# Antibody variants against biotin carboxyl carrier protein

The target is the biotin carboxyl carrier protein of acetyl-CoA carboxylase from Lactobacillaceae.

Target sequence (residues unprefixed): MNLDEIKAVMALMKQNDVTEFEYENDEQRYKLKRGSTQGVPTTQPVAPVEEAVAPVADEPTTINATMVGIFYEAPSPDEKAFVKVGDQVEKGQTIGVIEAMKMMHDVVADHAGKITKVLVANEENVEFDQPLFEIEID

Starting Fv (heavy chain H: and light chain L:, each numbered sequentially): VH: QVQLVQSGAEVKKPGASVKVSCKASGYTFTDYDMNWVRQAPGQGLEWMGEIKPDNGNTYYDEKFQGRVTMTRDTSISTAYMELSRLRSDDTAVYYCARPDEESKISLAYWGQGTTVTVSS VL: DIQMTQSPSFLSASVGDRVTITCRASQSKYGPIAWYQQKPEKAPKRLIYKASNLASGVPSRFSGSGSGTEFTLTISSLQPEDFATYYCQQSSYSFSTFGQGTKLEIK

Computed backbone of the complex, before any changes:
């Protein structure tokens, strides 16, 4: 199972207000739940002005959690965070870790760029596709 | 002066439980996590887990999950480690230990150790 | 889980020798390690924290280095009181592990 494919599905779930997705491979099971919505998002169409497509141009690019777990900003409590606001990162650079099923998994930058915001607290429980960082892509 | 003073030696039969105490003095008890480490005769050090004394949260090594319970009483600055369903291979010296300001994960201060012997 | 492998498990050396003990971590994502000295029937004593920082009261002949998955403890000129067992330890936020130990004896 390719993480890029999972990321694409999660983006579509977020964009289309899908609340539940289930994924399972040989070693791991993931159940992904988002906030539920009452009714169909399009069953109560508002005036076209109010339902204008959310401005995509104003939505920041984020690096999101690839699994459910506990987020850590550093390798241990004795270390400085992998990144801070303003840091330049390269594609594939580790910017955090998620502990899941007693193993540490890298959170990596999927593009080169500058970290503009940290959206997650150290030791915070995170859900699949939860935004962790905002990044300004080079 | 930081001190960690542990309860005395214990002799137990298989299947019993043991509860070791660690009384802290010389610092604010809730400022530092309390760790428990054991050492079987002739063997290496084995981390068992830790407790955060301010809120009581615990982390246990997988080997002891389900058999170990770590607690504390902040009113008397004392941490406790209880190990249940004892086996002969639980015979060991049990230490409490805490970090310092220089490192939150390495163990600067150690108790004197408590010998627990499990025999039929 | 983190696994730590020390080498050698046993070392025989003479007073004045330079001694190096190696500790290898199973993963590179964890922080720097600590080193401990333990004498028989005594609690361990911290020598080094954060891979290379000398703990208070530890003689300067002890030093630590390394990063990622490989770490070393060096004793530059072995003294009679240095014959002991040495342990490395690596920790994360929720767990910790010790190496199996290195017993250093007098030749």
């Amino acid at each position: 199972m390719n993480l890029d494919e999972i990321k694409a599905v999660m983006a579509l779930m977020k964009q289309n207000d899908v609340t539940e997705f289930e994924y399972e491979n040989d070693e791991q099971r993931y159940k992904l739940k988002r906030g539920s919505t009452q009714g169909v998002p399009t069953t109560q169409p508002v005036a076209p002005v109010e339902e204008a497509v959310a401005p995509v141009a104003d939505e920041p690019t984020t690096i999101n959690a690839t699994m459910v777990g506990i987020f850590y900003e550093a390798p241990s409590p004795d270390e400085k965070a992998f990144v801070k606001v303003g840091d330049q990162v390269e594609k594939g650079q580790t910017i955090g870790v998620i502990e899941a099923m007693k193993m540490m998994h890298d959170v990596v930058a999927d593009h080169a760029g500058k970290i503009t915001k940290v959206l997650v607290a150290n030791e915070e429980n995170v859900e699949f596709d939860q935004p962790l960082f905002e990044i300004e892509i080079d | 002066q930081v001190q960690l003073v542990q309860s005395g030696a214990e002799v137990k039969k298989p299947g019993a439980s043991v509860k070791v105490s660690c009384k802290a003095s010389g610092y604010t008890f809730t400022d530092y996590d309390m760790n428990w480490v054991r050492q079987a005769p002739g063997q290496g050090l084995e981390w068992m887990g830790e407790i955060k004394p301010d809120n009581g949260n615990t982390y246990y090594d997988e080997k002891f999950q389900g058999r170990v319970t770590m607690t504390r009483d902040t009113s008397i600055s004392t941490a406790y480690m209880e190990l249940s369903r004892l086996r002969s291979d639980d015979t060991a010296v049990y230490y409490c230990a805490r970090p310092d300001e220089e490192s939150k994960i390495s163990l600067a201060y150690w108790g004197q150790g408590t010998t627990v012997t499990v025999s039929s | 889980d983190i696994q730590m492998t020390q080498s050698p498990s046993f070392l025989s050396a003479s007073v004045g020798d330079r001694v190096t003990i190696t500790c290898r971590a199973s993963q590179s994502k964890y922080g720097p390690i600590a080193w401990y000295q333990q004498k028989p029937e005594k609690a361990p004593k911290r020598l080094i924290y954060k891979a290379s920082n000398l703990a208070s009261g530890v003689p300067s002949r002890f030093s630590g280095s390394g990063s990622g998955t490989e770490f070393t403890l060096t004793i530059s000129s072995l003294q009679p009181e240095d014959f002991a067992t040495y342990y490395c330890q690596q920790s994360s936020y929720s767990f910790s592990t010790f190496g199996q130990g290195t017993k250093l004896e007098i030749k």

Every structure and effect on binding here is a computed estimate, presumably sensible but never measured.

## L:S92->G/L:Y93->W

Problem: In CDR-L3, L:S92 grazes P75, P77 and M104. L:Y93 lies against Y72, A74, S76, P77, N122 and E123, hydrogen bonding to N122 and the S76 backbone. What happens when one shrinks and the other grows?

Solution: The pair is favored by the calculation and becomes the running best. L:W93 covers much the same patch but hydrogen bonds to the A74 backbone, while L:G92 just brushes P77. The larger ring may fill the site better, though neither replacement is tested alone.

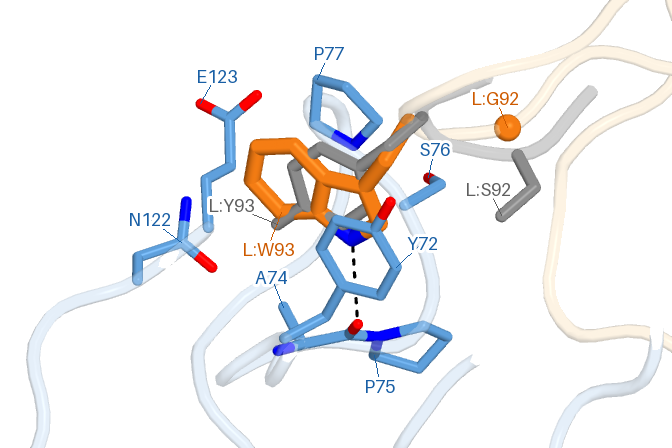
L:Y93->W/L:S92->G near Y72, A74, P77 and N122, with old side chains gray, new ones orange and target residues blue. Throughout, dashed lines are the polar contacts of just the one model drawn; the text counts only contacts that most of the models share.

## H:K104->Y/L:W93->Y

Problem: H:K104 in CDR-H3 rests on P77 and hydrogen bonds through its backbone to D78. Can tyrosines stand in both for it and for L:W93 on the Y72 patch?

Solution: This candidate is computed to be unfavorable. It has no reliably predicted placement, so contacts cannot explain the loss or divide the blame.

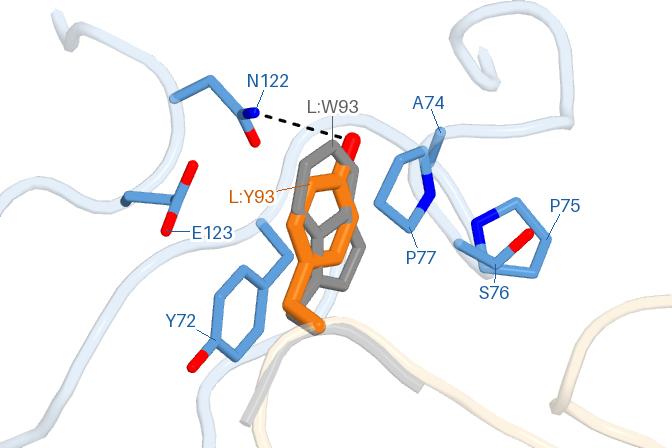
L:W93->Y beside Y72, A74, P77 and N122.

## H:K52->Y

Problem: H:K52 in CDR-H2 only skims E123. Does so marginal a lysine matter?

Solution: The calculation disfavors its replacement. H:Y52 finds no lasting partner, and H:Y59 loses its hydrogen bond to E123. A positive charge probably suits this acidic neighbor better than a bulky ring does.

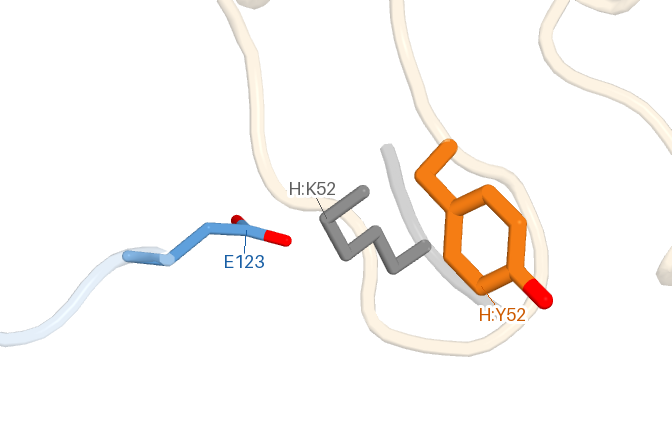
H:K52->Y with E123.

## L:W93->R

Problem: L:W93 spreads over Y72, S76, P77, N122 and E123 and bonds to the A74 backbone. Can arginine, another large hydrogen bond donor, do that job?

Solution: Arginine is strongly disfavored, and the prediction settles on no dependable arrangement. This lone replacement suggests that the patch needs a broad aromatic face, which a flexible, charged chain lacks.

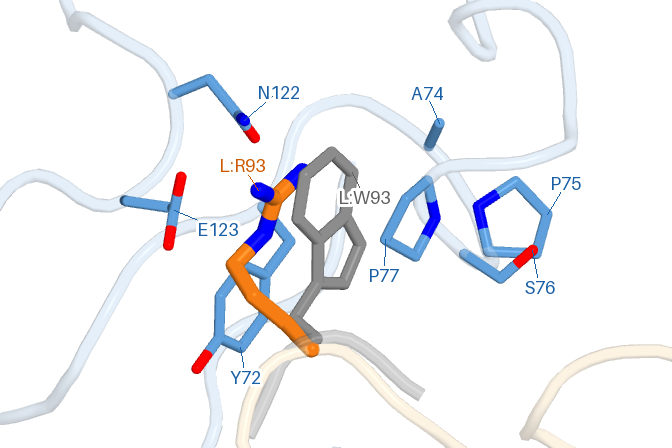
L:W93->R laid onto the earlier design's pose, near Y72, A74, P77 and E123.

## H:K52->R/L:S91->F/L:S94->N

Problem: H:K52 lightly touches E123. In CDR-L3, L:S91 grazes S76 and L:S94 hydrogen bonds to E99. What if all three grow?

Solution: The combination is computed to be highly unfavorable, and its placement is uncertain. Crowding where the small serines sat is possible, but no single cause can be identified.

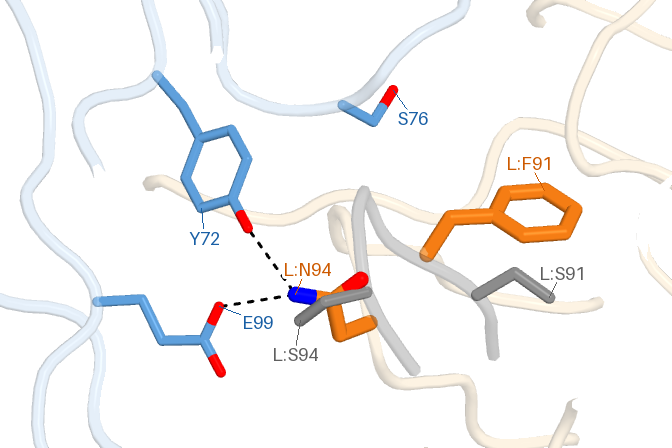
L:S94->N/L:S91->F with Y72, S76 and E99.

## H:K104->R/L:G92->P

Problem: H:K104 meets P77 and D78, and L:G92 brushes P77. How does a different positive side chain fare alongside a stiffer CDR-L3?

Solution: The calculation disfavors this candidate. H:R104 keeps the backbone bond to D78 but no longer lies against P77. L:P92 skims P75 and M104, and L:F95 gains contact with E99. Either the lost packing or proline's restricted backbone could be responsible.

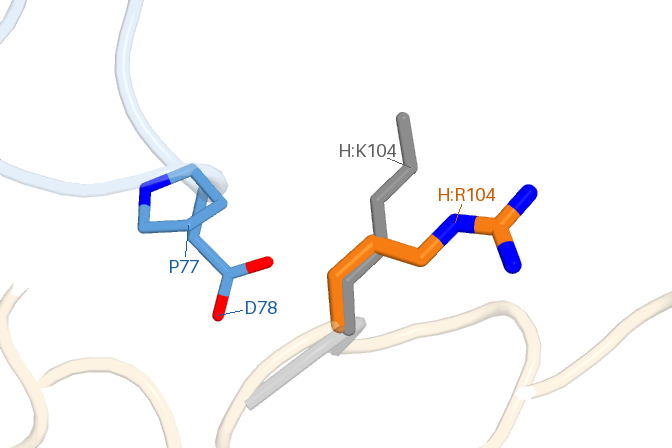
H:K104->R near P77 and D78, with the old binder laid onto the new pose.

## H:K104->R/L:S91->N/L:S94->D

Problem: Arginine again replaces the lysine at P77 and D78, now with replacements of L:S91, near S76, and L:S94, the partner of E99. What do these polar side chains bring?

Solution: Together they are strongly disfavored by the calculation. No trustworthy complex emerges. Aspartate could repel the negative E99, but that is an inference from chemistry alone.

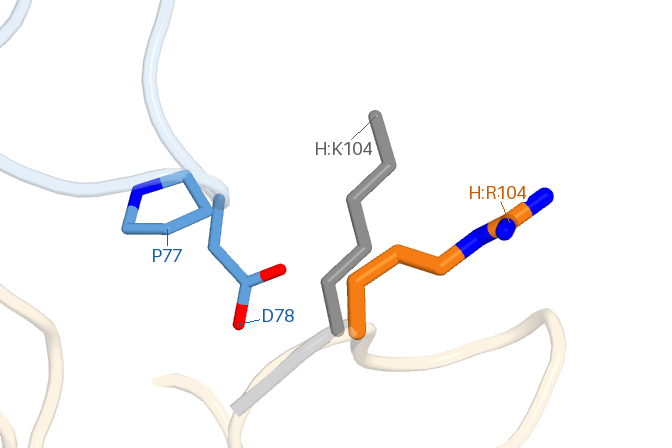
H:K104->R laid onto the earlier design's pose, beside P77 and D78.

## L:Q27->E/L:W93->H

Problem: L:Q27 in CDR-L1 just reaches K102, while L:W93 covers the Y72 patch. What comes of an acid near that lysine and a smaller ring on the patch?

Solution: The computed result is very unfavorable, with no dependable contacts to inspect. Losing tryptophan's surface would fit the arginine result at L:93, although L:E27 may contribute.

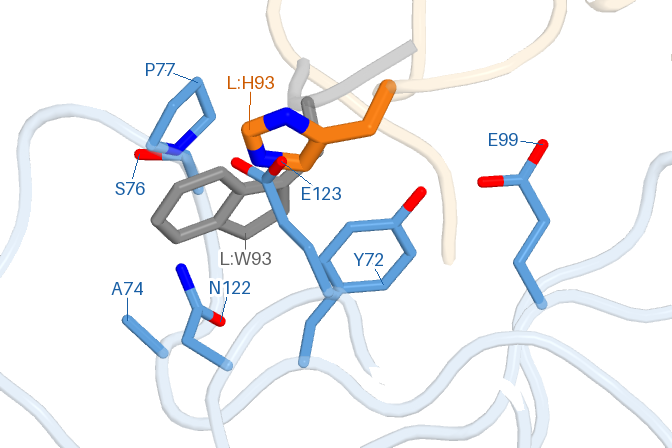
L:W93->H among Y72, A74, P77, E99 and N122.

## H:Y59->N/L:Q27->M/L:G31->Y

Problem: H:Y59 in CDR-H2 hydrogen bonds to E123. In CDR-L1, L:Q27 grazes K102, and L:G31 grazes P75, S76 and E79. What follows when one loop loses a ring and the other gains a ring and a methionine?

Solution: The calculation strongly favors this candidate, and all three replacements enter the running best. The binder shifts, and L:Y31 lies against M104, while H:N59 and L:M27 make no steady contact. H:K52 gains a salt bridge to E123, L:P32 meets S76, and L:K50 bonds to the D78 backbone. Covering the hydrophobic methionine and pairing the charges may both help, but the credit belongs to the set.

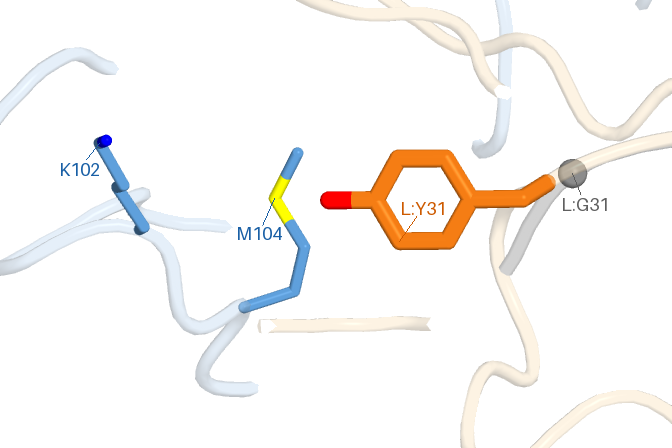
L:G31->Y near K102 and M104, with the old binder laid onto the new pose.

## H:I105->S/L:W93->F

Problem: H:I105 in CDR-H3 sits against P77 and D78. L:W93, still bonded to the A74 backbone, now also reaches M104. Will smaller side chains serve?

Solution: They are computed to be unfavorable. H:S105 adds hydrogen bonding to D78, but L:F93 loses contact with N122 and E123 as well as the bond to A74. The L:K50 bond also goes. Phenylalanine's smaller ring and missing NH plausibly outweigh any gain from serine.

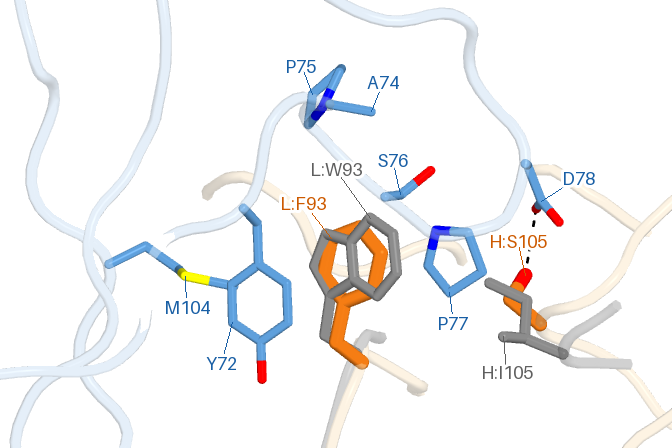
L:W93->F/H:I105->S with Y72, A74, P77, D78 and M104.

## L:Y30->G

Problem: L:Y30 in CDR-L1 lies across P75, V97 and M104 and hydrogen bonds to D106. What does removing its side chain do?

Solution: Removal is disfavored by the calculation. L:G30 merely skims E79, and the L:K50 bond to D78 disappears. Tyrosine probably suits this spot because its ring covers nonpolar surface while its hydroxyl can reach an acid.

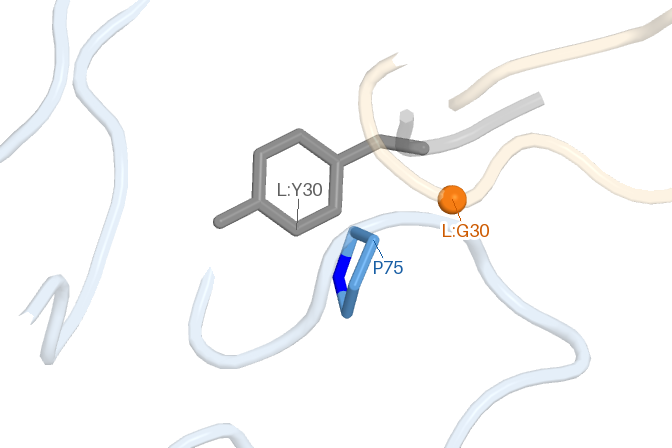
L:Y30->G near P75, with the old binder laid onto the new pose.

## L:P32->T

Problem: L:P32 in CDR-L1 presses against S76. How does threonine compare?

Solution: Threonine is computed to be favorable and joins the running best. It touches S76 and D78 only lightly, and the L:K50 bond is lost, but L:Y30 gains packing against F82 and D106. Releasing proline's constraint may let that tyrosine settle better.

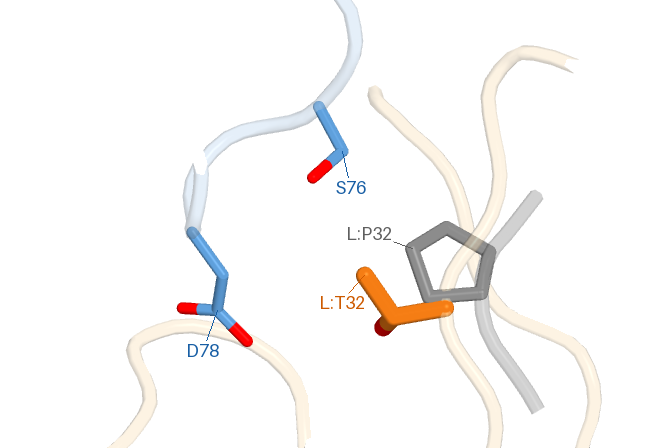
L:P32->T beside S76 and D78.

## H:I105->T/L:G92->T/L:S94->K

Problem: H:I105 rests on P77, L:G92 brushes it, and L:S94 hydrogen bonds to E99. What do two threonines and a lysine offer?

Solution: The calculation disfavors the trio. Yet H:T105 keeps P77 and bonds to D78, while L:K94 contacts I70 and Y72 and forms a salt bridge with E99. Framework residue H:E62 also pairs with K102, and L:T92 grazes P77 and M104. These added contacts do not explain the result, though losing glycine is one possible cost.

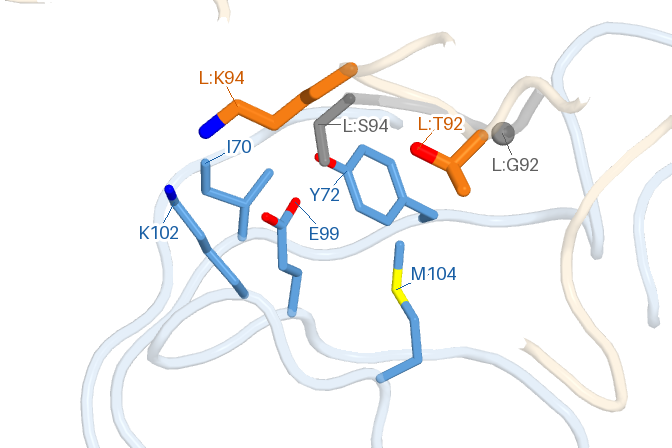
L:S94->K/L:G92->T with I70, Y72, E99, K102 and M104.

## L:G92->Y

Problem: L:G92 has only a glancing contact with P77. What does a ring do here, with nothing else changed?

Solution: It is computed to be unfavorable, even though L:Y92 lies against M104 and L:K50 regains its bond to D78. Contacts again give no explanation. Glycine may allow a loop shape that other residues hinder, which would also fit the candidates carrying serine, proline or threonine here.

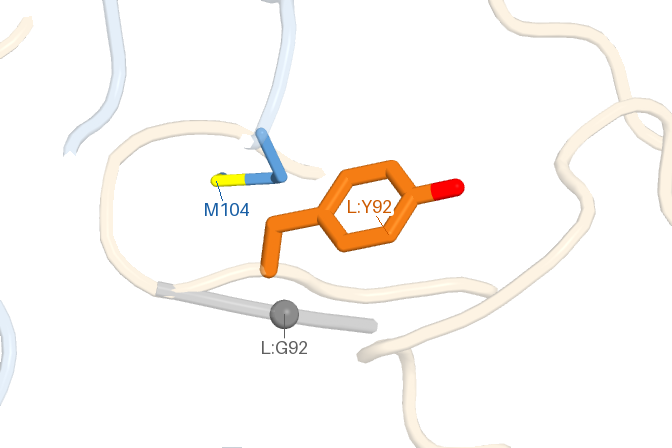
L:G92->Y beside M104.

## What the predictions favor

The overall best design carries H:Y59->N/L:Q27->M/L:G31->Y/L:P32->T/L:S92->G/L:Y93->W. The calculation strongly favors it over the start and places its interface with confidence.

Final sequence: VH: QVQLVQSGAEVKKPGASVKVSCKASGYTFTDYDMNWVRQAPGQGLEWMGEIKPDNGNTNYDEKFQGRVTMTRDTSISTAYMELSRLRSDDTAVYYCARPDEESKISLAYWGQGTTVTVSS VL: DIQMTQSPSFLSASVGDRVTITCRASMSKYYTIAWYQQKPEKAPKRLIYKASNLASGVPSRFSGSGSGTEFTLTISSLQPEDFATYYCQQSGWSFSTFGQGTKLEIK

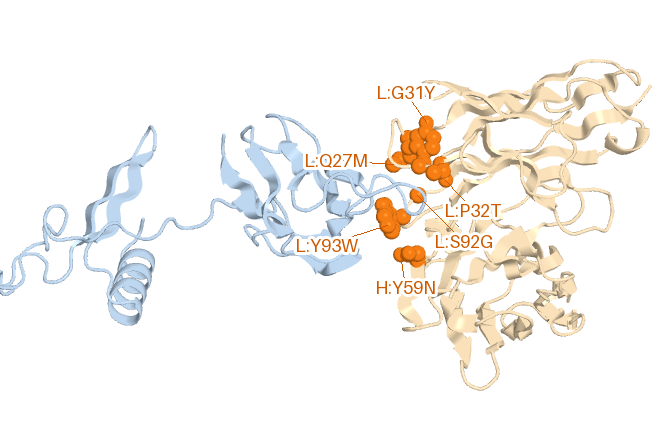
The whole final complex, with the target pale blue, the binder pale orange and side chains that differ from the start as orange spheres.

The predictions favor an interface built on light chain aromatics. Tryptophan at L:93 spans the patch around Y72, P77 and N122 and bonds to the A74 backbone. Tyrosine at L:30 covers P75, F82, V97 and M104 and bonds to D106. Beside them, glycine is preferred at L:92, and threonine over proline at L:32. Tyrosine at L:31 is supported only as part of a group.

Around these rings, the target's acids meet positive or polar partners: H:K52 pairs with E123, L:K29 with D106, L:S94 with E99, and H:S103 and the H:K104 backbone with D78. L:K50 also lies against D78, while H:K104 and H:I105 cover P77.

The predictions argue against replacing L:W93, stripping the ring from L:30, or putting tyrosine at H:52 or L:92. Replacements at H:104, H:105, L:91 and L:94 call for caution too, though they are tested only in combinations. An extra contact does not by itself make a candidate more favorable against this target.